# Reading the Interface on a YbjN Domain-Containing Protein

The surface to be covered is a small patch of mixed character: the end of a helix, the loop that follows it, and neighboring strands. An exposed leucine offers a greasy spot, basic side chains flank it, and stretches of backbone lie open to hydrogen bonds. The target is a YbjN domain-containing protein from Desulfovibrionaceae, and the binder is a 92-residue minibinder. Every structure and every outcome here comes from a structure prediction model, not from a laboratory measurement, so whether any design really binds is unknown.

Target sequence: MTIEQIFQLLQAEGYLPRLDDDGDIVFKAQGRHVFASAQEDDPDFMRFFLDLYIDAGETSKAALLQAANHAQRKLKCVKSMLLRSDEDGFLIRLSVELFTDMATLSRCATRCIDILCTATHSVQKSITNDEQD

Starting binder sequence: QRLSASEEMAEAILAELEELAASEDPIDQAVLYDLEDRIDELGEIGPELGEQLDAMFSALIRANAQKMRQARAERMGQNGGDPDDDDFAALN

Predicted structure:
Amino acid sequence: MTIEQIFQLLQAEGYLPRLDDDGDIVFKAQGRHVFASAQEDDPDFMRFFLDLYIDAGETSKAALLQAANHAQRKLKCVKSMLLRSDEDGFLIRLSVELFTDMATLSRCATRCIDILCTATHSVQKSITNDEQD
Amino acid sequence: QRLSASEEMAEAILAELEELAASEDPIDQAVLYDLEDRIDELGEIGPELGEQLDAMFSALIRANAQKMRQARAERMGQNGGDPDDDDFAALN
């Protein structure tokens, strides 16, 4: 599937997608900017993702990674990656990655976006509340 | 008290959304993107007004997507077809 097909699918599902400078799709969902990307050399693959920047004062690295692991254990298809960790804070990417086709994606895209947003809320809530496991 | 300039603009956008929601015609996507830009360019507004605006706009986008899907399904149903067919012109 192509970026153009995913773009049109998102319009049909009730989103207002736009192309960013990198050629990825960006759209709003549940008060967040969500990205969608495809790979030209792997037409069966696509992902929805977003990045969180978290100030070092809000959490520790260990607590952040524990919150991310908890979200992945709780929700289907969620992947998290700590992209940057320094004295000022953390950049973590949350994604829902799929090997799929347009027919399957049109049935599940909204659910995938909901899963991504739920994972994001879970991570943020855990950090804010110092959630106990 | 009096609304700020940003809140006056937000109320004008709400009125436009209500008019569009009352229409049964599908809304051109360009109109929706323009509305989103105008909403994003608003200055500070009260949180209740902001929530009302976002909720109404989201509902409008979803309703319009449904109208567009219905119109597309009616065209496809008349042609009985897989869109892979080239030009088959209705044979009615």

In the starting model, two binder helices do the work. On helix 2, L32, Y33 and E36 pack on the target's L16. Y33 also hydrogen-bonds to the target's Q11 and reaches P17 and R18. E36 and D37 form salt bridges with the target's R18, and D40 forms one with its K28. On helix 3, F57 and I61 pack on the target's L16, I61 also touches G14 and Y15, and R69 hydrogen-bonds to the backbone of A12.

## 1. L32Q, E36I and F57I

Q: Three mutations go into the starting design: L32Q and E36I on helix 2, and F57I on helix 3. How does the candidate fare?

A: It takes a large predicted loss, and the starting design remains the best design so far. All three original residues pack on the target's L16, and E36 also pairs with R18. The new model settles on no reliable placement, so the replacements' contacts can't be read. A likely factor is that Q32 puts a polar group where an apolar one met leucine, while I36 gives up a charge opposite arginine.

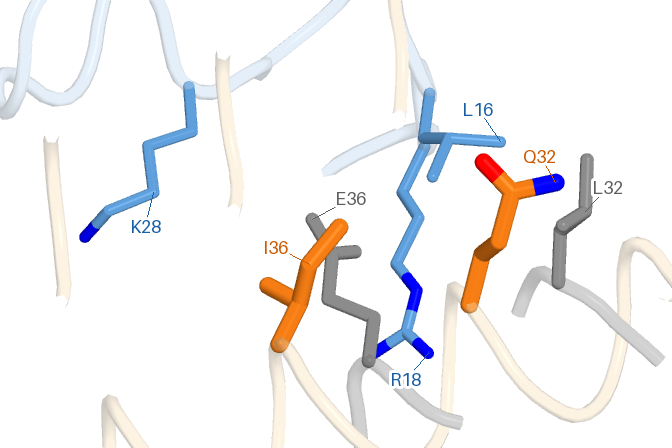
Close-up of L32Q and E36I near the target's L16, R18 and K28, with the old side chains gray, the new ones orange and the target's residues blue. The close-ups each come from a single predicted structure, whose polar contacts are dashed; the text counts only contacts that most of the models share.

## 2. L32F and E36I

Q: What if position 32 stays apolar but grows, as L32F, alongside E36I on the same helix?

A: The result is again a large predicted loss, and the best design so far is unchanged. L32 had packed on the target's L16, and E36 had joined that packing while pairing with R18. No trustworthy pose emerges for F32 or I36. The lost negative charge at 36 may well matter, but the two mutations can't be separated.

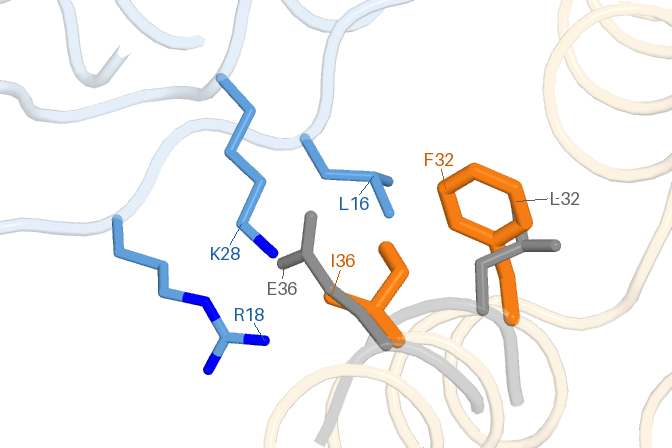
Close-up of L32F and E36I, laid onto the earlier design's pose, with the target's L16, R18 and K28.

## 3. E36K and F57H

Q: E36K reverses a charge on helix 2, and F57H swaps one ring for a more polar one on helix 3. What does the model make of the pair?

A: A large predicted loss follows, and this candidate is set aside. E36 had paired with the target's R18, and F57 had packed on L16. The binding pose is too uncertain to show what replaces those contacts. Placing a positive lysine near a positive arginine is a plausible part of the trouble.

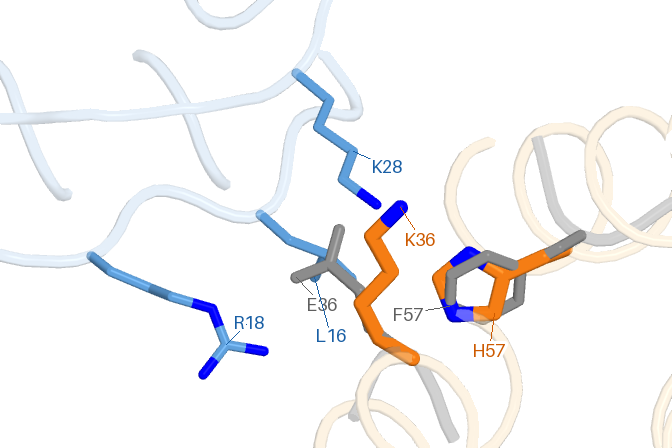
Close-up of E36K and F57H, laid onto the earlier design's pose, with the target's L16, R18 and K28.

## 4. Y33Q and A65N

Q: Y33Q removes an aromatic ring from helix 2, and A65N adds a polar side chain on helix 3. Where does that leave the design?

A: Far behind in the predictions, so the best design so far stands. Y33 had been among the busiest binder residues, hydrogen-bonding to the target's Q11 and the backbone of P17 while packing on L16, P17 and R18. A65 had made only glancing contact. The model can't place the new candidate with confidence. Glutamine can still hydrogen-bond but lacks the ring, which probably costs packing.

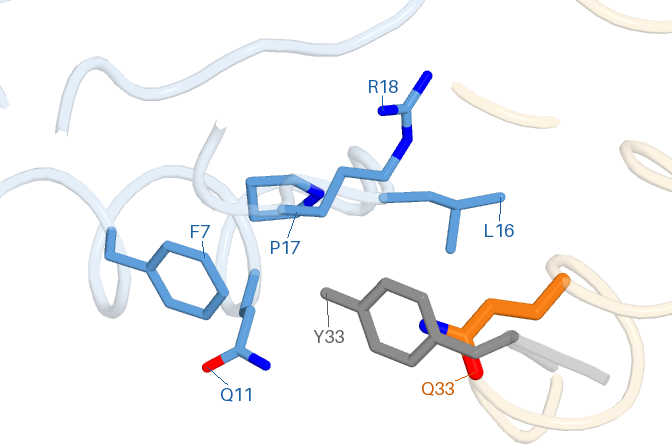
Close-up of Y33Q with the target's F7, Q11, L16, P17 and R18.

## 5. E36L, I61D and R62A

Q: Helix 2 receives E36L, and helix 3 receives I61D and R62A. Can the interface absorb all three?

A: Not according to the model, which gives a large predicted loss; nothing is carried forward. L36 packs on the target's R18 but no longer forms a salt bridge with it. D61 keeps L16 but drops G14 and Y15, and A62 has no lasting contact. The binder shifts, bringing Q29 new hydrogen bonds to the backbone of Q11 and Y15, while D40 loses its salt bridge with K28. A charged aspartate facing an apolar leucine is probably unfavorable.

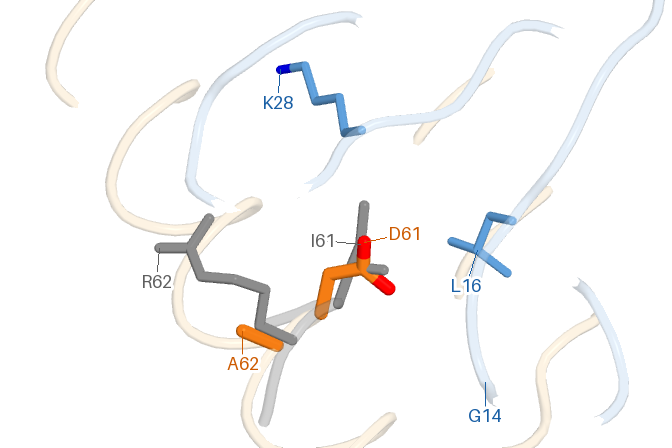
Close-up of I61D and R62A, with the old binder laid onto the new pose and the target's G14, L16 and K28.

## 6. L32I and R69I

Q: L32I on helix 2 trades one apolar side chain for another of the same size, and R69I on helix 3 removes a charge. Is that gentler?

A: No: the predicted loss is large, and the best design so far keeps its place. L32 had packed on the target's L16, and R69 had hydrogen-bonded to the backbone of A12. The model doesn't commit to a pose for either replacement. Isoleucine's side chain can't make the hydrogen bond that arginine made, which may explain part of the drop.

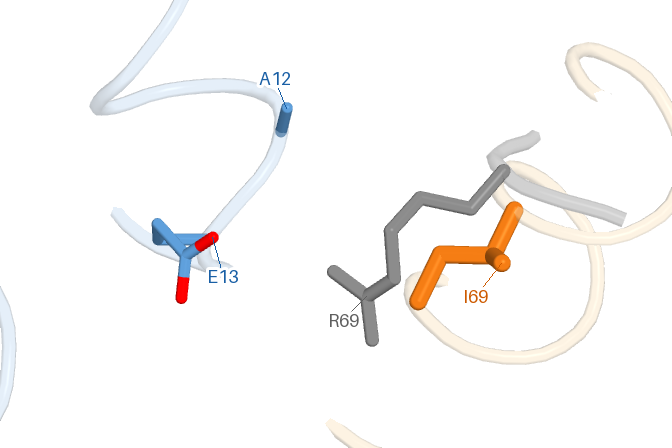
Close-up of R69I, laid onto the earlier design's pose, with the target's A12 and E13.

## 7. S58E and I61V

Q: Both mutations now fall on helix 3: S58E adds a longer, charged side chain, and I61V trims an apolar one. What changes?

A: There is a clear predicted gain, and this candidate becomes the best design so far. S58 had no lasting contact with the target, whereas E58 hydrogen-bonds to the backbone of G31. V61 still packs on G14, Y15 and L16, just as I61 did. The new hydrogen bond is a reasonable explanation, though the mutations were not tested apart.

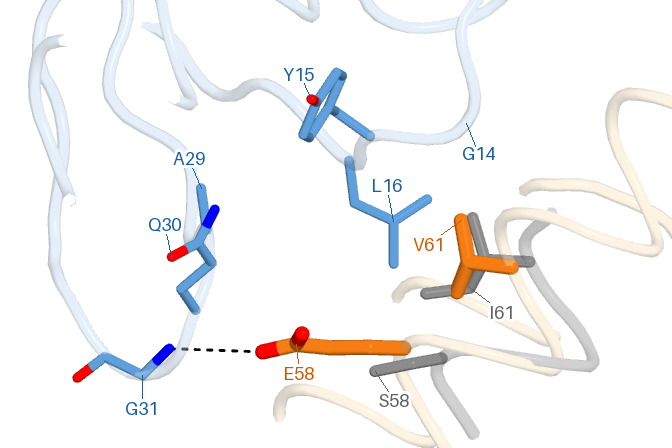
Close-up of S58E and I61V with the target's G14, Y15, L16, A29, Q30 and G31.

## 8. E36I and E58P

Q: Starting from that design, what do E36I on helix 2 and E58P on helix 3 do together?

A: They bring a large predicted loss, so both are dropped. I36 still packs on the target's L16 but has no salt bridge with R18. P58 lightly brushes G14, and the hydrogen bond to the backbone of G31 is gone. A65 gains packing on A12. Losing two acidic side chains, each with a polar partner, probably outweighs that.

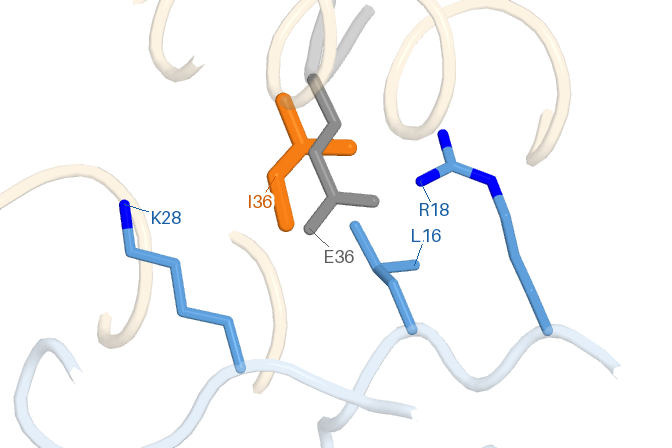
Close-up of E36I with the target's L16, R18 and K28.

## 9. D40Y, A65K and R69K

Q: D40Y is on helix 2, while A65K and R69K are on helix 3. Does the trio help?

A: It produces a plain predicted loss, and the best design so far is retained. K65 does find partners, packing on the target's E13 and hydrogen-bonding to Y15 and T110. But Y40 loses the salt bridge with K28, and K69 loses the hydrogen bond to the backbone of A12. The pose shifts, too: Q29 gains contacts with Q11 and Y15, while E36 and V61 lose packing. Tyrosine carries no negative charge to pair with K28, a likely cost.

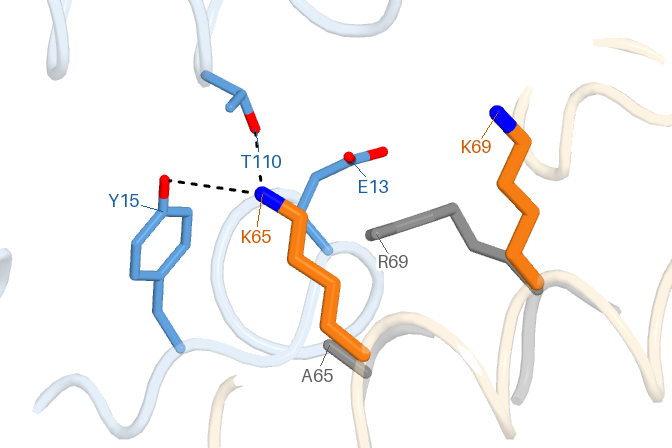
Close-up of A65K and R69K, with the old binder laid onto the new pose and the target's E13, Y15 and T110.

## 10. Q29I, L32I and D40Q

Q: All three mutations sit on helix 2: Q29I, L32I and D40Q. How is this candidate ranked?

A: Much lower, a large predicted loss, and the best design so far holds. I29 touches the target's Q11 and L16 as lightly as Q29 did, and I32 still packs on L16. Q40, however, has no lasting contact where D40 had paired with K28, and V61 no longer packs on Y15. Glutamine is polar but uncharged, so the missing salt bridge is the likeliest contributor.

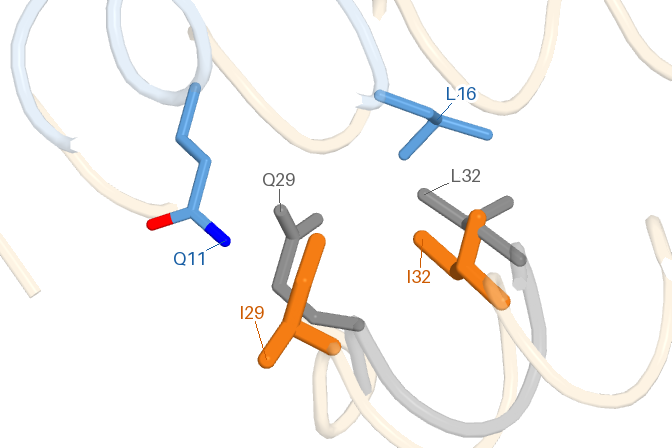
Close-up of Q29I and L32I with the target's Q11 and L16.

## 11. R62K, A65Q and L91I

Q: Helix 3 takes R62K and A65Q, and the loop near the end of the chain takes L91I. What is the verdict?

A: A clear predicted gain, so all three are carried forward. Q65 hydrogen-bonds to the backbone of the target's E13 and packs on G14 and Y15, where A65 had barely made contact. K62 and I91 show no lasting contact. As the binder shifts, Q29 gains hydrogen bonds to the backbone of Q11 and Y15, and E58 packs on Q30, but V61 loses its packing. Q65's added polar reach may help, though the contacts point both ways.

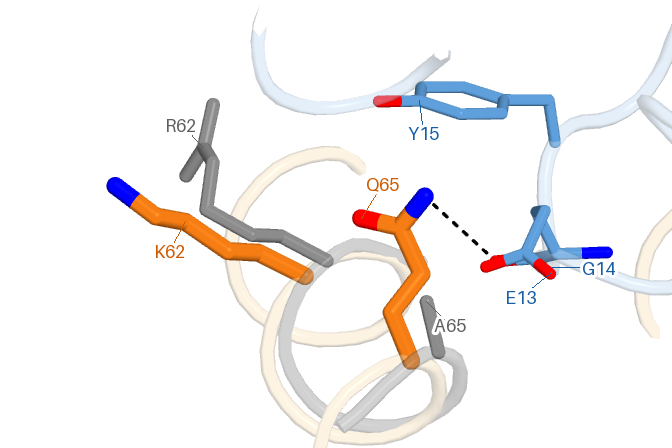
Close-up of R62K and A65Q, with the old binder laid onto the new pose and the target's E13, G14 and Y15.

## 12. E36Y and E58V

Q: Two acidic residues are replaced: E36Y on helix 2 and E58V on helix 3. Can larger or greasier side chains stand in?

A: The model says no, with a large predicted loss, and the best design so far is kept. Y36 packs on the target's L16 and R18 but can't keep E36's salt bridge. V58 packs on Q30 without E58's hydrogen bonds to the backbone of Q30 and G31. D40 moves to pair with R18, while Y33 loses its packing there. Added packing apparently doesn't repay the lost charge and hydrogen bonding.

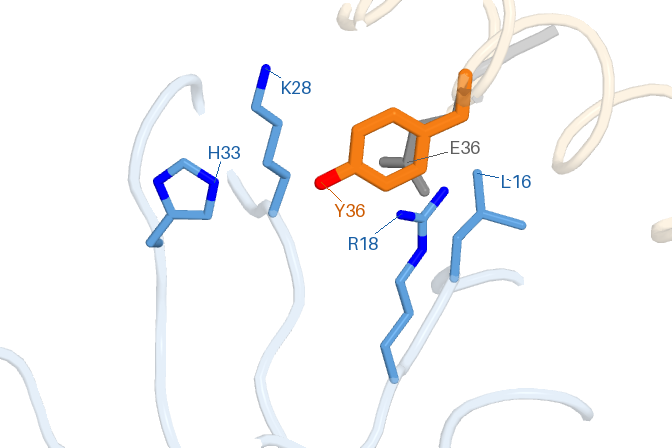
Close-up of E36Y with the target's L16, R18, K28 and H33.

## 13. F57M and Q65A

Q: On helix 3, F57M replaces an aromatic ring with a flexible apolar chain, and Q65A restores the starting residue. What follows?

A: A clear predicted gain follows, and the candidate becomes the best design so far. Locally this looks like a retreat: M57 only grazes the target's L16, and A65 gives up Q65's hydrogen bond and packing. The pose shifts, however, so that D54 forms a salt bridge with K28 and E36 packs on K28. Q29 and E58 lose some contacts. The new pairing of opposite charges may explain the gain, but neither mutation can claim it alone.

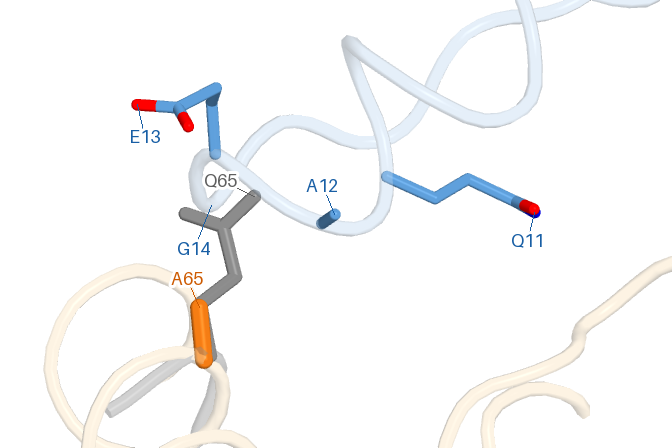
Close-up of Q65A, with the old binder laid onto the new pose and the target's Q11, A12, E13 and G14.

## 14. D28E and G77R

Q: D28E sits in a loop and G77R on helix 3. Do they influence the interface?

A: The candidate shows a plain predicted loss and is not adopted. Neither position has a lasting contact with the target, before or after. Elsewhere, Y33 loses its hydrogen bond to Q11, and E36 loses its packing on K28. How such distant mutations cause this is not something the contacts explain.

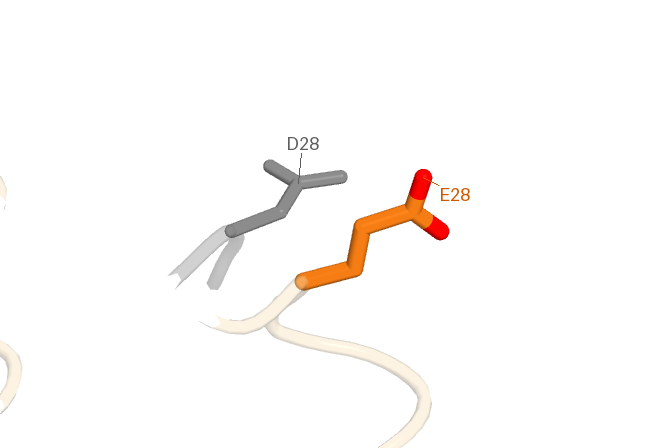
Close-up of D28E, where no target residue is close enough to be drawn.

## 15. E36A, M57F and E58D

Q: E36A shortens a side chain on helix 2; on helix 3, M57F brings back the ring and E58D shortens an acid. Does the balance hold?

A: It does not: the predicted loss is large, and the best design so far stays in place. F57 regains packing on the target's L16. Against that, A36 barely reaches L16 and R18, losing the salt bridge, and D58 loses the hydrogen bond to the backbone of Q30 and the packing on A29. D54 and K62 also lose contacts. Smaller side chains at 36 and 58 probably can't reach as far.

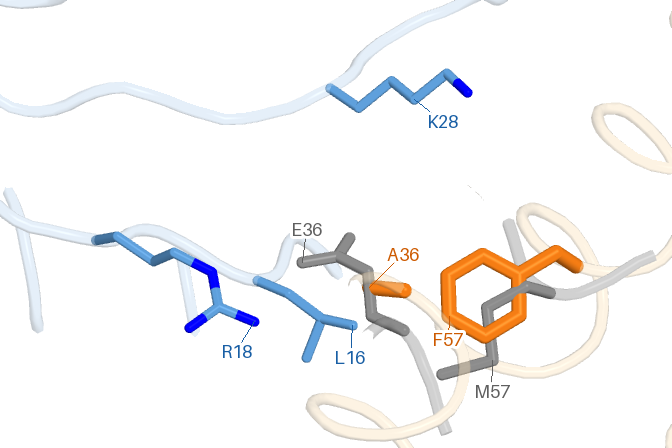
Close-up of E36A and M57F with the target's L16, R18 and K28.

## 16. E36K and E58Q

Q: What happens when both acids lose their negative charge, through E36K on helix 2 and E58Q on helix 3?

A: A large predicted loss results, and neither mutation is kept. K36 still packs on the target's L16 but now sits close to K28, another positive charge, instead of pairing with R18. Q58 makes only light contact and loses the hydrogen bond to the backbone of Q30. D40's salt bridge with K28 disappears as well. Repulsion between like charges is a plausible reason.

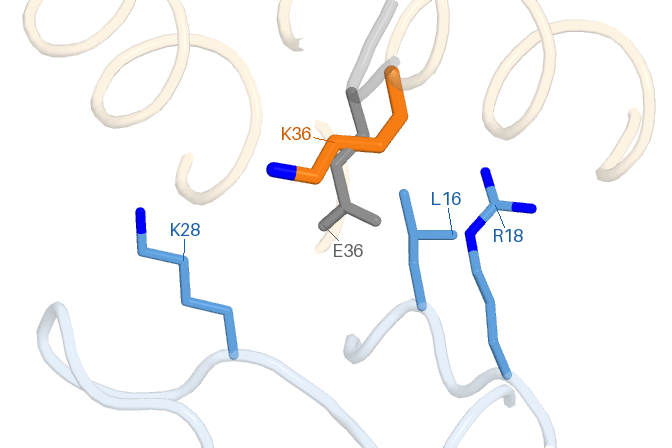
Close-up of E36K with the target's L16, R18 and K28.

## 17. V61A and K62R

Q: Neighbors on helix 3 change together: V61A shrinks an apolar side chain, and K62R swaps one positive residue for another. Which way does the ranking move?

A: Hardly at all; there is no meaningful predicted change, and the best design so far is retained. A61 only brushes the target's G14, losing V61's packing on Y15 and L16. R62 keeps K62's contacts with E13, G14 and Y15 and adds a hydrogen bond to T110, while A65 packs on E13. The gained contacts may offset the lost packing.

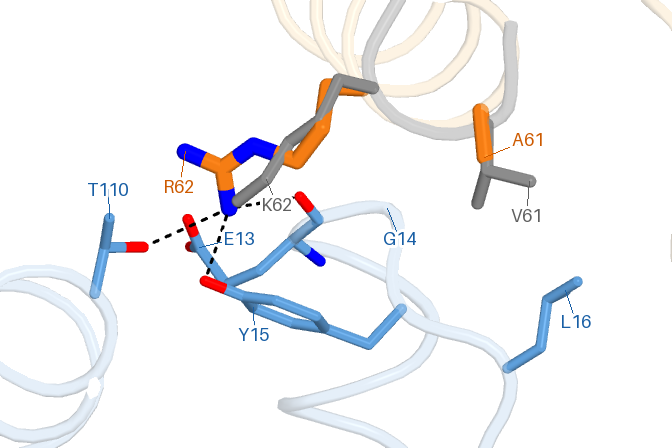
Close-up of V61A and K62R with the target's E13, G14, Y15, L16 and T110.

## 18. D37S and A90E

Q: D37S replaces an acid with a small polar residue on helix 2, and A90E adds a charge in the loop near the chain's end. What does the model predict?

A: It predicts essentially no difference, so the best design so far is not replaced. S37 hydrogen-bonds to the target's R18, where D37 had formed a salt bridge. Position 90 has no lasting contact either way. E36's own acidic group, still available to R18, may soften the exchange.

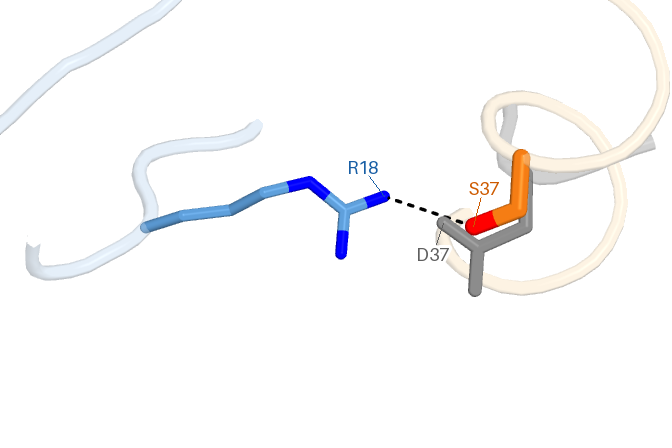
Close-up of D37S with the target's R18.

## The overall best design

The best design overall is the candidate from trial 13. It differs from the start by F57M, S58E, I61V, R62K and L91I, and together these give a large predicted gain.

Final binder sequence: QRLSASEEMAEAILAELEELAASEDPIDQAVLYDLEDRIDELGEIGPELGEQLDAMMEALVKANAQKMRQARAERMGQNGGDPDDDDFAAIN

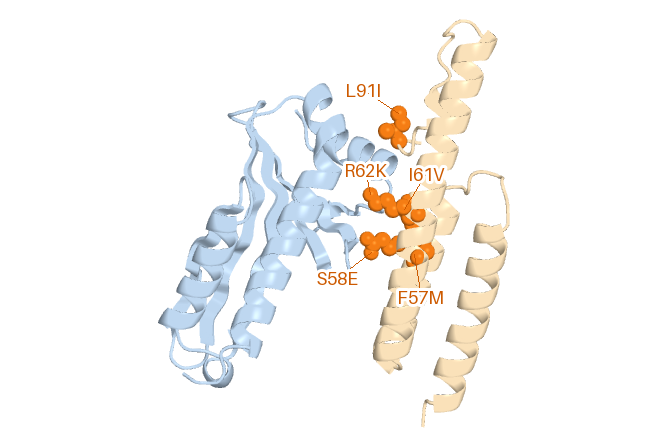
The whole final complex, with the target pale blue, the binder pale orange, and the side chains that differ from the start shown as orange spheres.

## What this target wants from a binder

The predictions favor an acidic helix 2 facing the target's R18 and K28. Glutamate at 36 is the most consistent lesson: isoleucine, leucine, tyrosine, alanine and lysine all appear only in candidates with large predicted losses, though always beside other mutations. Aspartate at 40 is also favored, since tyrosine and glutamine both lose the K28 salt bridge. Position 37 seems more forgiving, as serine still reaches R18.

Around the target's L16, the predictions favor leucine at 32 and tyrosine at 33. Every replacement tried there accompanies a large loss, but never alone, and chemistry this simple doesn't explain why isoleucine should fail at 32. Position 57 doesn't need an aromatic ring, because methionine belongs to the best design. Position 61 suits a modest apolar side chain, with alanine tolerated beside K62R and aspartate best avoided.

On the rest of helix 3, the predictions favor glutamate at 58 for the backbone near Q30 and G31, a positive residue at 62 near E13 and Y15, and arginine at 69 for the backbone of A12. D54 adds a useful partner for K28. Position 65 remains unsettled, since both glutamine and alanine take part in gains. Above all, avoid placing positive charge beside R18 and K28, or trading a paired acid for extra grease.